The target here is a bacterial antitoxin, the kind of protein that typically keeps a partner toxin in check, and the binder is a 71-residue minibinder built largely from helices.

Target, the antitoxin: MSTMVTVHFPKTVYQRLQQQAKVLKKPVDDIVVQTVQRGLPLWLDIIPPDFERDLAQLDKLSAAQLRKIAGHKLAGIKQRKLDELLQKNSDGTLTSKEAVRLDAIHLEANLLMLKKAKALALLKDKGHKPPPSKRRG

Starting binder: SLSPEAVERLIRFGRIVIEIARRARDSKDPELREELRQLAEQFREFARLSDSEEVRELLRELDRIMRELEQ

Predicted starting complex, target first:
């Protein structure tokens, strides 16, 4: 079953899709579908089977441990690598190894977002506001 | 369309987001609300790729909770 939708692309994005269509000798509609399919969340297929269990363990953590999790951010190096790989994906120069790496970083970012949100919710349940940092070191 | 394994994982993702959102219902923490908004938007994006009735039901429940959070 197929579904029809209307989408609007930035001009530069559409021009790149047209260029790829010319190179591959395919209708631009096929390139759009192929590109979306490649960008769909393969990370859903590689989510560790025990991730729900890992999230459930947050219920057992102390407020100090939960604050540490709520303060986590994707490492700056990984954020820059993600941006680089997304640019390569847009440029059509992404290698297969780089595609695997891109998927892995996306997975890490999404799992971090889930853990952070749960930690913040559990801190609220414990009646804690995130205090100023207590770490002295 | 999504593989059966991807649909199963999407359902699990949606249930987790809903659980967190229910716990956060009375929270005024803007960081928590923003994280939940982003997670809900991500679930919504993936839900468009699935014909599963269970995914649609989860989306309806999540949207209900998110509207309550924005009061």
């Amino acid at each position: 079953m197929s579904t029809m939708v209307t989408v609007h692309f930035p001009k530069t994005v559409y021009q790149r899709l047209q260029q790829q269509a010319k190179v591959l000798k395919k209708p631009v509609d096929d390139i759009v579908v192929q590109t979306v399919q490649r960008g769909l969340p393969l990370w859903l297929d590689i989510i560790p089977p025990d991730f729900e269990r890992d999230l459930a363990q947050l219920d057992k953590l102390s407020a100090a441990q939960l604050r540490k999790i709520a303060g986590h951010k994707l490492a700056g190096i990984k954020q820059r690598k993600l941006d680089e790989l997304l640019q390569k994906n847009s440029d059509g120069t992404l290698t297969s190894k780089e595609a695997v790496r891109l998927d892995a970083i996306h997975l890490e970012a999404n799992l971090l977002m889930l853990k952070k949100a749960k930690a913040l919710a559990l801190l609220k349940d414990k009646g804690h506001k995130p205090p100023p940092s207590k770490r002295r070191g | 369309s999504l593989s059966p394994e991807a649909v199963e994982r999407l359902i699990r993702f949606g249930r987790i987001v809903i659980e967190i959102a229910r716990r956060a219902r009375d929270s005024k923490d803007p960081e928590l609300r923003e994280e939940l908004r982003q997670l809900a938007e991500q679930f919504r994006e993936f839900a468009r790729l699935s014909d599963s009735e269970e995914v649609r039901e989860l989306l309806r429940e999540l949207d209900r909770i998110m509207r309550e959070l924005e009061q």

The site on the target combines helices with a loop. The helical part includes F51, E52, L55 and D59, then a long stretch from M113 to D125. The loop part runs through L40, P41 and L42 to L44, D45, I46, I47, P48 and P49. Much of this surface is greasy, but it also carries acids (D45, E52, D59, D125) and lysines (K116, K118, K124).

Every structure and every outcome below is a computer estimate, drawn from predicted interfaces; nothing has been measured in a laboratory.

Each step makes one or more mutations in the parent sequence, which is the best binder found up to that point. For the starting binder, the modelled position on the target is too uncertain to read contacts from.

Take F46K first, in the binder's helix 2, where a flat aromatic ring becomes a flexible, positively charged chain. Is the variant predicted to improve on the parent sequence? No, it comes out roughly equal, and the parent stays as it is. Neither version has a pose reliable enough to show what residue 46 touches, so the contacts cannot say why so large a chemical change matters so little.

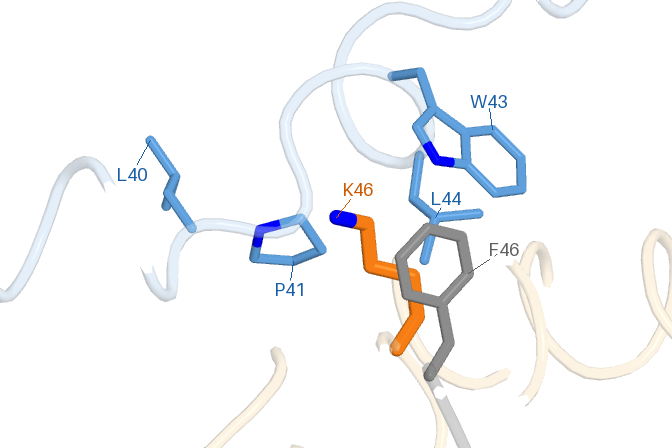
Close-up of F46K, with the old side chain in gray, the new one in orange and target residues L40, P41, W43 and L44 in blue. These views use one predicted model apiece and draw its polar contacts as dashes; the text counts only contacts that most of the models share.

Now four mutations arrive together: D26E/E35W/L39V/L49I. D26 sits in the loop between the helices, and the other three lie in helix 2. Which way does predicted binding move? Downward, so the parent sequence is kept. E35W swaps an acid for a large aromatic, while the other three are modest changes of size or shape. No dependable contacts are available before or after, and the four cannot be separated, so none can be blamed.

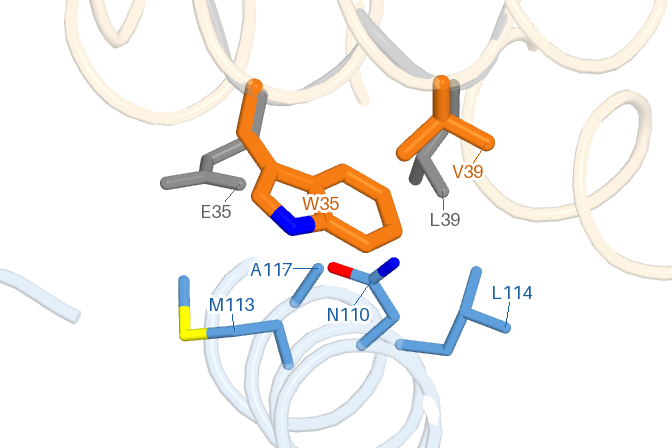
Close-up of E35W and L39V, the old binder laid onto the new pose, with target residues N110, M113, L114 and A117.

True or false: R23Q, near the end of helix 1, costs the binder some of its predicted binding? False; binding is retained at about the same level, and the parent sequence stays. Q23 is modelled with a hydrogen bond to the target's K118 and a contact against A121. The parent's R23 has no trustworthy pose to compare. Glutamine gives up arginine's charge but stays polar, which may be why it is tolerated.

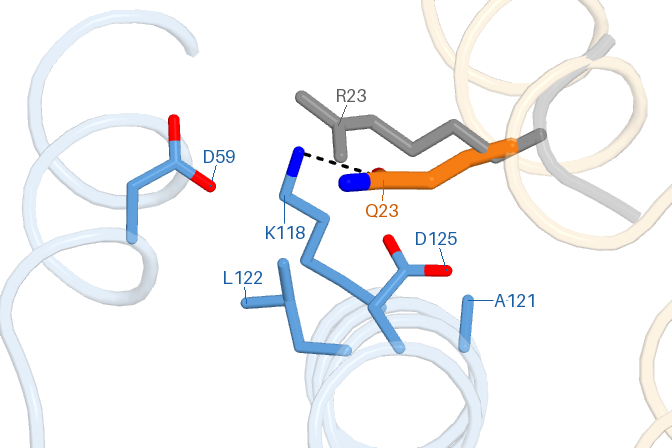
Close-up of R23Q, with target residues D59, K118, A121, L122 and D125.

The same position changes again in R23V/D26N/L32Y/Q42K, which touches helix 1, the loop and helix 2 at once. Would you expect this variant to be a predicted improvement? It is a step backward, and the parent sequence is unchanged. Valine cannot form the polar contacts open to arginine or glutamine, and tyrosine is bulkier than leucine, but either point is only a suspicion. The modelled interface is too uncertain to show contacts, and the four mutations share the result.

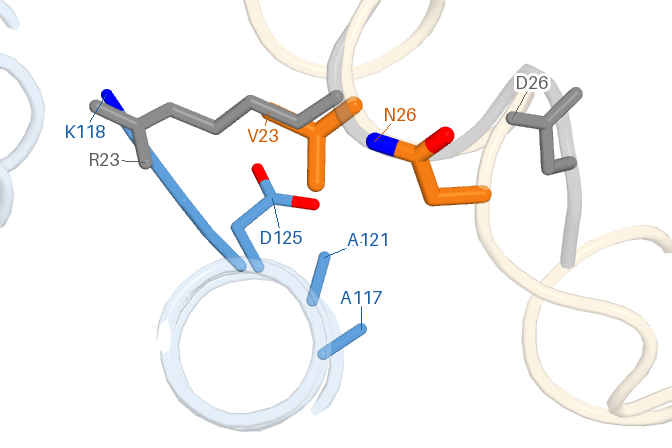
Close-up of R23V and D26N, the old binder laid onto the new pose, with target residues A117, K118, A121 and D125.

D29F puts a large aromatic where the loop had a small acid. Which direction does predicted binding take? Nowhere; it stays flat, and the parent sequence carries on. Both the charge and the size of the side chain change, yet the prediction hardly responds. Without a settled pose for either version, it remains open whether residue 29 meets the target at all.

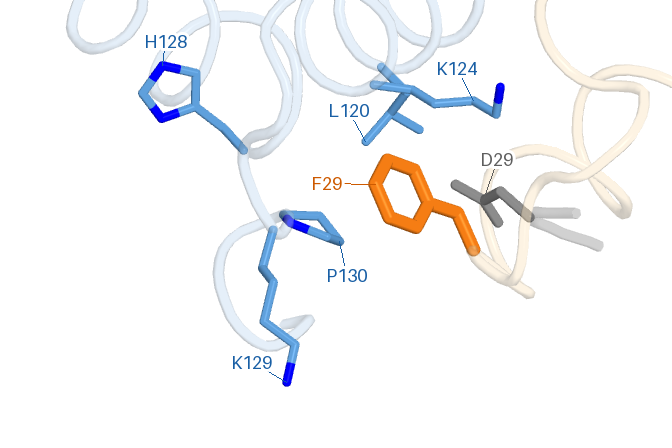
Close-up of D29F, with target residues L120, K124, H128, K129 and P130.

True or false: L32R, which places a long, charged chain in helix 2, loses some predicted binding? True, binding is lost, and L32 remains in the parent sequence. The exact contacts are unresolved on both sides of the change. One plausible reading is that this position wants a greasy side chain, which arginine is not.

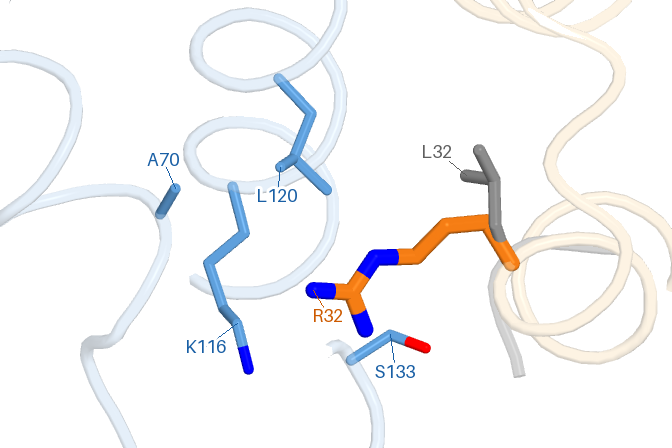
Close-up of L32R, the old binder laid onto the new pose, with target residues A70, K116, L120 and S133.

Next comes E5I/A6E/L32M/Q38H, two mutations in helix 1 and two in helix 2. Is this variant predicted to beat the parent sequence? No, it falls behind and is set aside. Here L32 becomes another greasy residue, methionine, while A6 gains both bulk and a negative charge. With no readable interface and four simultaneous mutations, the cause cannot be pinned to any one of them.

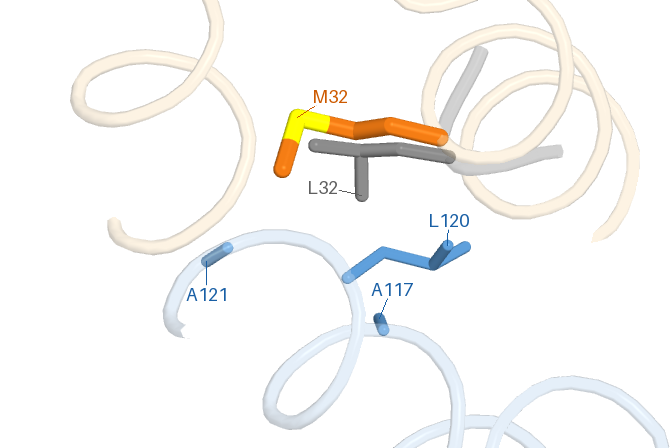
Close-up of L32M, the old binder laid onto the new pose, with target residues A117, L120 and A121.

I20R replaces a compact, greasy residue in helix 1 with a long, charged one. Where does predicted binding go? Downward, and I20 is kept. This is a single mutation, so the loss belongs to it, although the models do not settle which contacts are affected. The likeliest inference is that a charge is poorly suited to a place that isoleucine fills with a greasy surface.

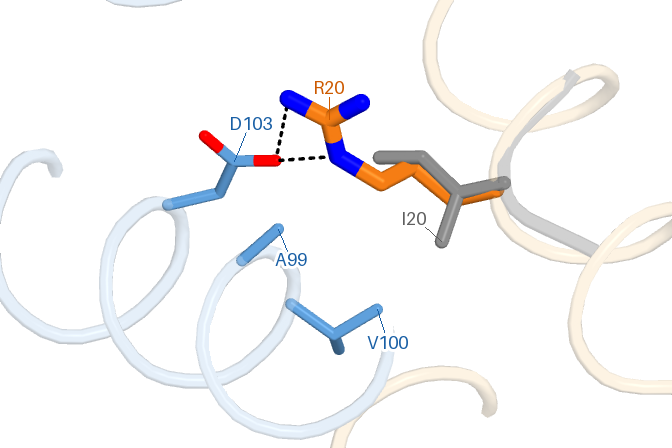
Close-up of I20R, the old binder laid onto the new pose, with target residues A99, V100 and D103.

True or false: R9E/I20M/L39I/L49R, spread over both helices, would weaken predicted binding? True, it is weaker, and the parent sequence stands. R9E reverses a charge, L49R introduces one, and the other two exchange one greasy residue for another. The target has acids in its site, so a new glutamate could be unwelcome, but the uncertain poses neither support nor exclude that, and the blame is shared.

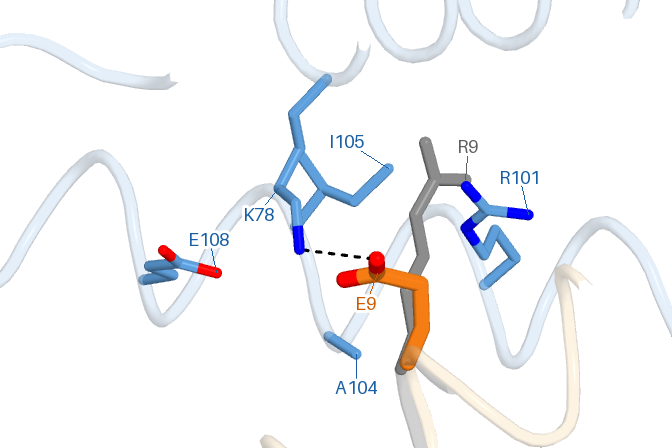
Close-up of R9E, the old binder laid onto the new pose, with target residues K78, R101, A104, I105 and E108.

Consider A6H/L10G/E19P/E35R, with three mutations in helix 1 and one in helix 2. Does the variant come out ahead in the prediction? No, it is a step backward, and the parent sequence is retained. Glycine and proline both tend to destabilize helices, so damage to helix 1 itself is a reasonable suspect. The contacts are unresolved, however, and the other two mutations could also contribute.

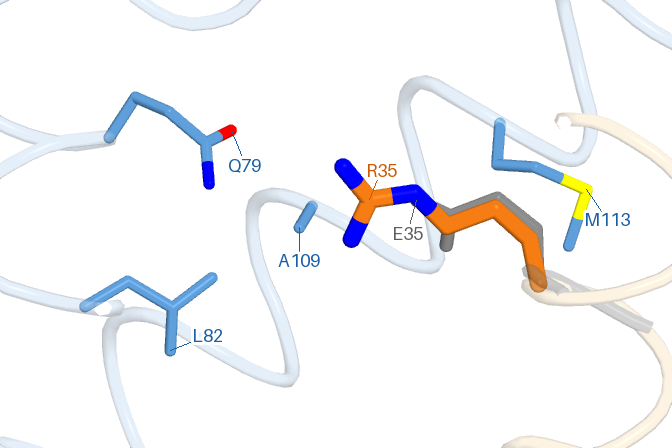
Close-up of E35R, the old binder laid onto the new pose, with target residues Q79, L82, A109 and M113.

L32M now appears by itself in helix 2. Which way does predicted binding move? Downward, so leucine stays. Methionine is greasy too, so loss of greasiness cannot be the whole story at this position. Perhaps leucine's more compact, branched shape suits the site better than methionine's longer, flexible chain, though there are no reliable contacts to confirm it.

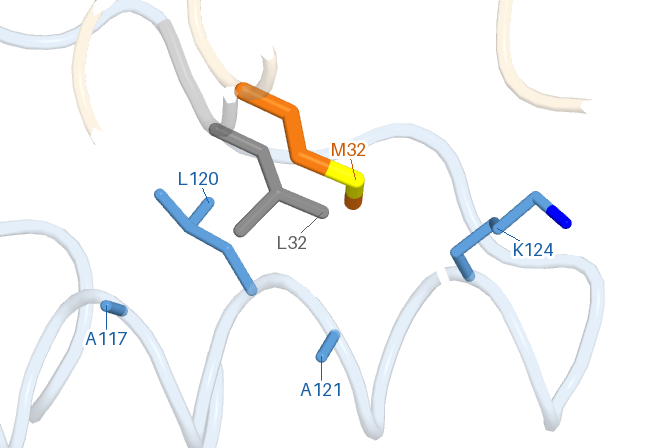
Close-up of L32M, with target residues A117, L120, A121 and K124.

F13Y adds a single hydroxyl group to an aromatic ring in helix 1. True or false: it costs the binder predicted binding? False; it gains, and by a large margin. Y13 joins the parent sequence. The new pose can be read with confidence: Y13 lies against the target's W43, N110 and L114 and forms a hydrogen bond with N110. The old F13 has no such pose to compare, but tyrosine probably helps by keeping the aromatic ring while adding a polar group.

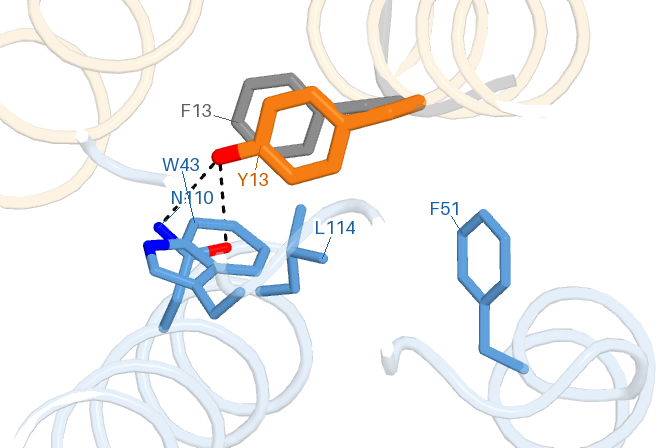
Close-up of F13Y, with target residues W43, F51, N110 and L114.

With Y13 in place, A6E is tried alone, near the start of helix 1. Is it a predicted improvement? No, it is a step backward, and A6 remains. Alanine makes only slight contact with the target's L44 and D45, and glutamate makes no steady contact at all. Elsewhere, L10 loses its contact with L44, R12 with E52 and Y13 with W43. Glutamate and D45 are both negative, so repulsion may contribute.

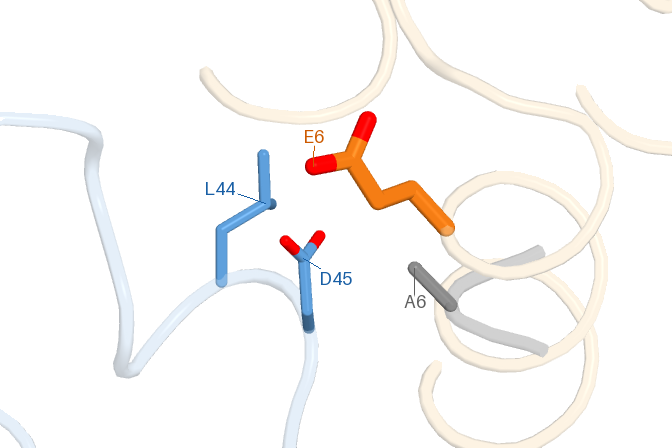
Close-up of A6E, with target residues L44 and D45.

L49M exchanges one greasy residue for another toward the end of helix 2. Which direction does predicted binding take? Neither; it holds level, and L49 stays in the parent sequence. Neither side chain has a lasting contact with the target, which fits the flat result.

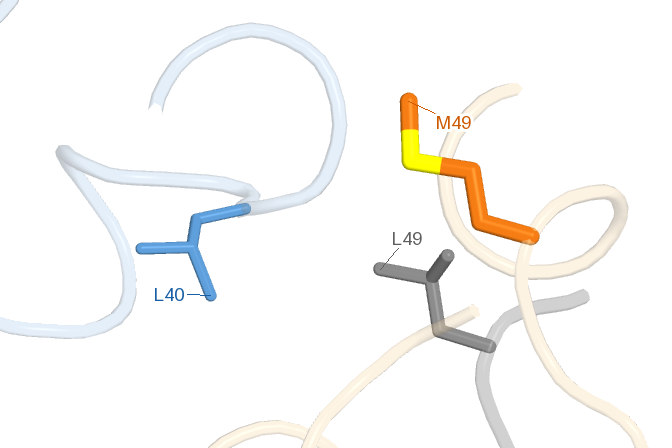
Close-up of L49M, with target residue L40.

In helix 2, E35L trades a negative charge for a greasy side chain. True or false: the binder gives up predicted binding? False; it gains, and L35 enters the parent sequence. This is instructive, because E35 was not idle: it paired its charge with the target's K116. L35 gives that up and rests against M113, K116 and A117 instead. L10 also loses L44, and E31 loses its contact with K116. The likely inference is that a greasy residue suits the M113 and A117 surface better than the charge pair did.

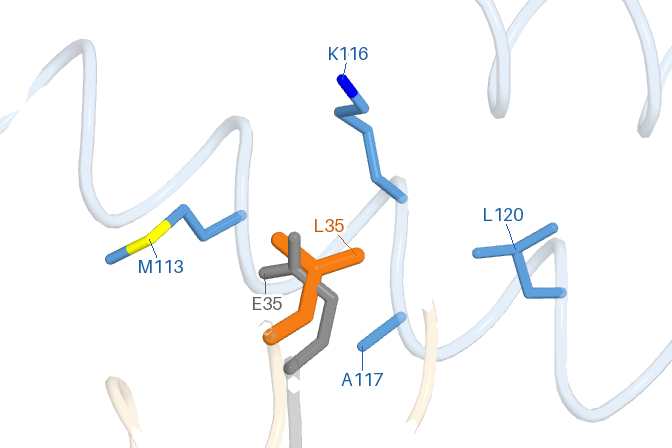
Close-up of E35L, with target residues M113, K116, A117 and L120.

Four mutations come next: R9Q/D26G/P30L/L39F, covering helix 1, the loop and helix 2. Is the variant predicted to improve on the parent sequence? Yes, it is better, and all four are carried forward. R9 had a charge pair with D45 and touched L44; Q9 instead meets I46 and hydrogen-bonds to the backbone of I47. F39 keeps L39's contacts with M113 and L114 and adds A117. G26 loses a slight contact with K124, and residue 30 has no steady contact before or after. R12 now reaches I47 and the backbone of I47 and P48, but loses E52, while Y13 loses W43 and its hydrogen bond to N110. The larger aromatic at 39 may help cover the greasy surface, but the gain belongs to the group.

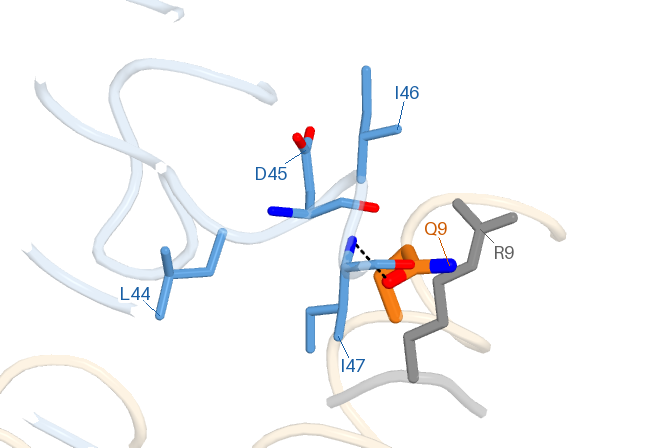
Close-up of R9Q, with target residues L44, D45, I46 and I47.

A24L enlarges a small residue near the end of helix 1. Which way does predicted binding go? Sharply downward, so A24 is kept. Alanine only grazes A121 and K124, and with leucine the modelled pose is no longer dependable. Leucine is greasy, as its surroundings partly are, so the trouble may be its size: there could be too little room here for a larger side chain.

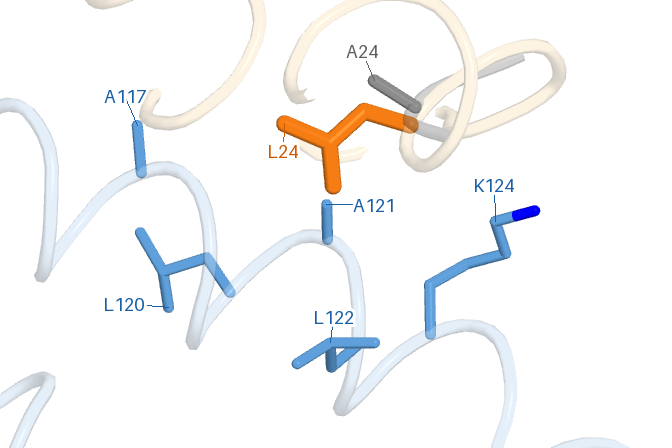
Close-up of A24L, the variant laid onto the earlier design's pose, with target residues A117, L120, A121, L122 and K124.

E41M removes a negative charge from helix 2. True or false: it costs the binder predicted binding? False; binding is retained at about the same level, and the parent sequence keeps E41. Neither glutamate nor methionine has a steady contact with the target, so a flat result is unsurprising.

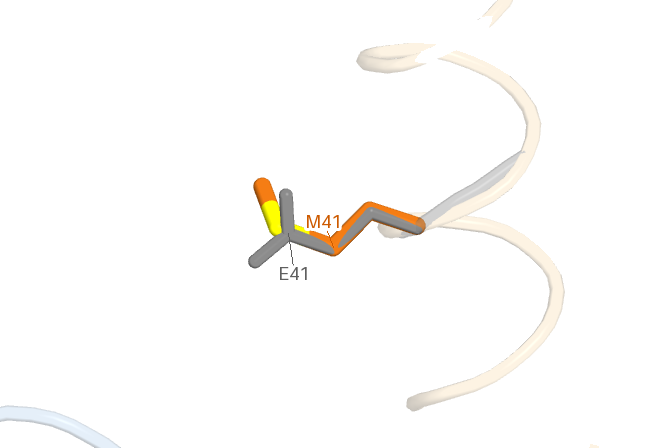
Close-up of E41M, the old binder laid onto the new pose, with no target residue close enough to be drawn.

The best design overall is therefore the parent sequence that carries F13Y, E35L and the group R9Q/D26G/P30L/L39F. It is predicted to be far better than the starting binder, with an interface modelled confidently.

Final binder: SLSPEAVEQLIRYGRIVIEIARRARGSKDLELRELLRQFAEQFREFARLSDSEEVRELLRELDRIMRELEQ

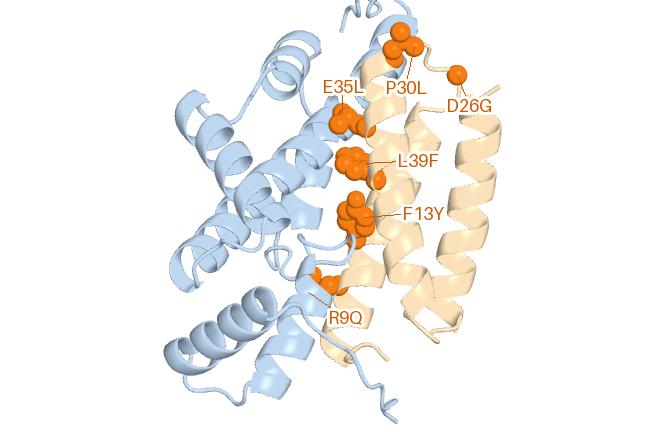
The whole final complex, with the target in pale blue, the binder in pale orange and the side chains that differ from the start shown as orange spheres.

What does this target want from a binder? Above all, the predictions favor two helices that present a greasy face to its own helices. From helix 1, I16 meets F51, L55 and L114, I20 meets L114 and A117, and Y13 meets I47 and L114. From helix 2, L32, L35 and F39 cover M113, L114, A117, L120 and A121. Position 20 favors isoleucine over arginine. Position 32 favors leucine over both arginine and methionine, so shape seems to matter as well as greasiness. Position 35 favors leucine over glutamate; tryptophan and arginine appear there only in losing groups, which leaves them unsettled. Phenylalanine at 39 belongs to a winning group, but its own share is unknown.

Tyrosine at 13 is strongly favored over phenylalanine. Its hydrogen bond to N110 is absent from the final model, however, so that bond alone should not be taken as the explanation.

Polar side chains do best around the edges. R12 pairs with E52 and bonds to the backbone of I47 and P48, while Q9 bonds to the backbone of I47. R23 pairs with D59 and D125, though glutamine serves about as well in the early test, so arginine looks useful rather than essential. E31 pairs with K116.

The predictions also advise against bulk at position 24, where alanine is strongly favored over leucine, and against glutamate at position 6, near D45. Some places are forgiving: F46 touches P41 and L42 in the final model, yet lysine was tolerated there in the starting binder. Phenylalanine at 29 and methionine at 41 or 49 also change little, so the predictions favor spending design effort on the greasy core first.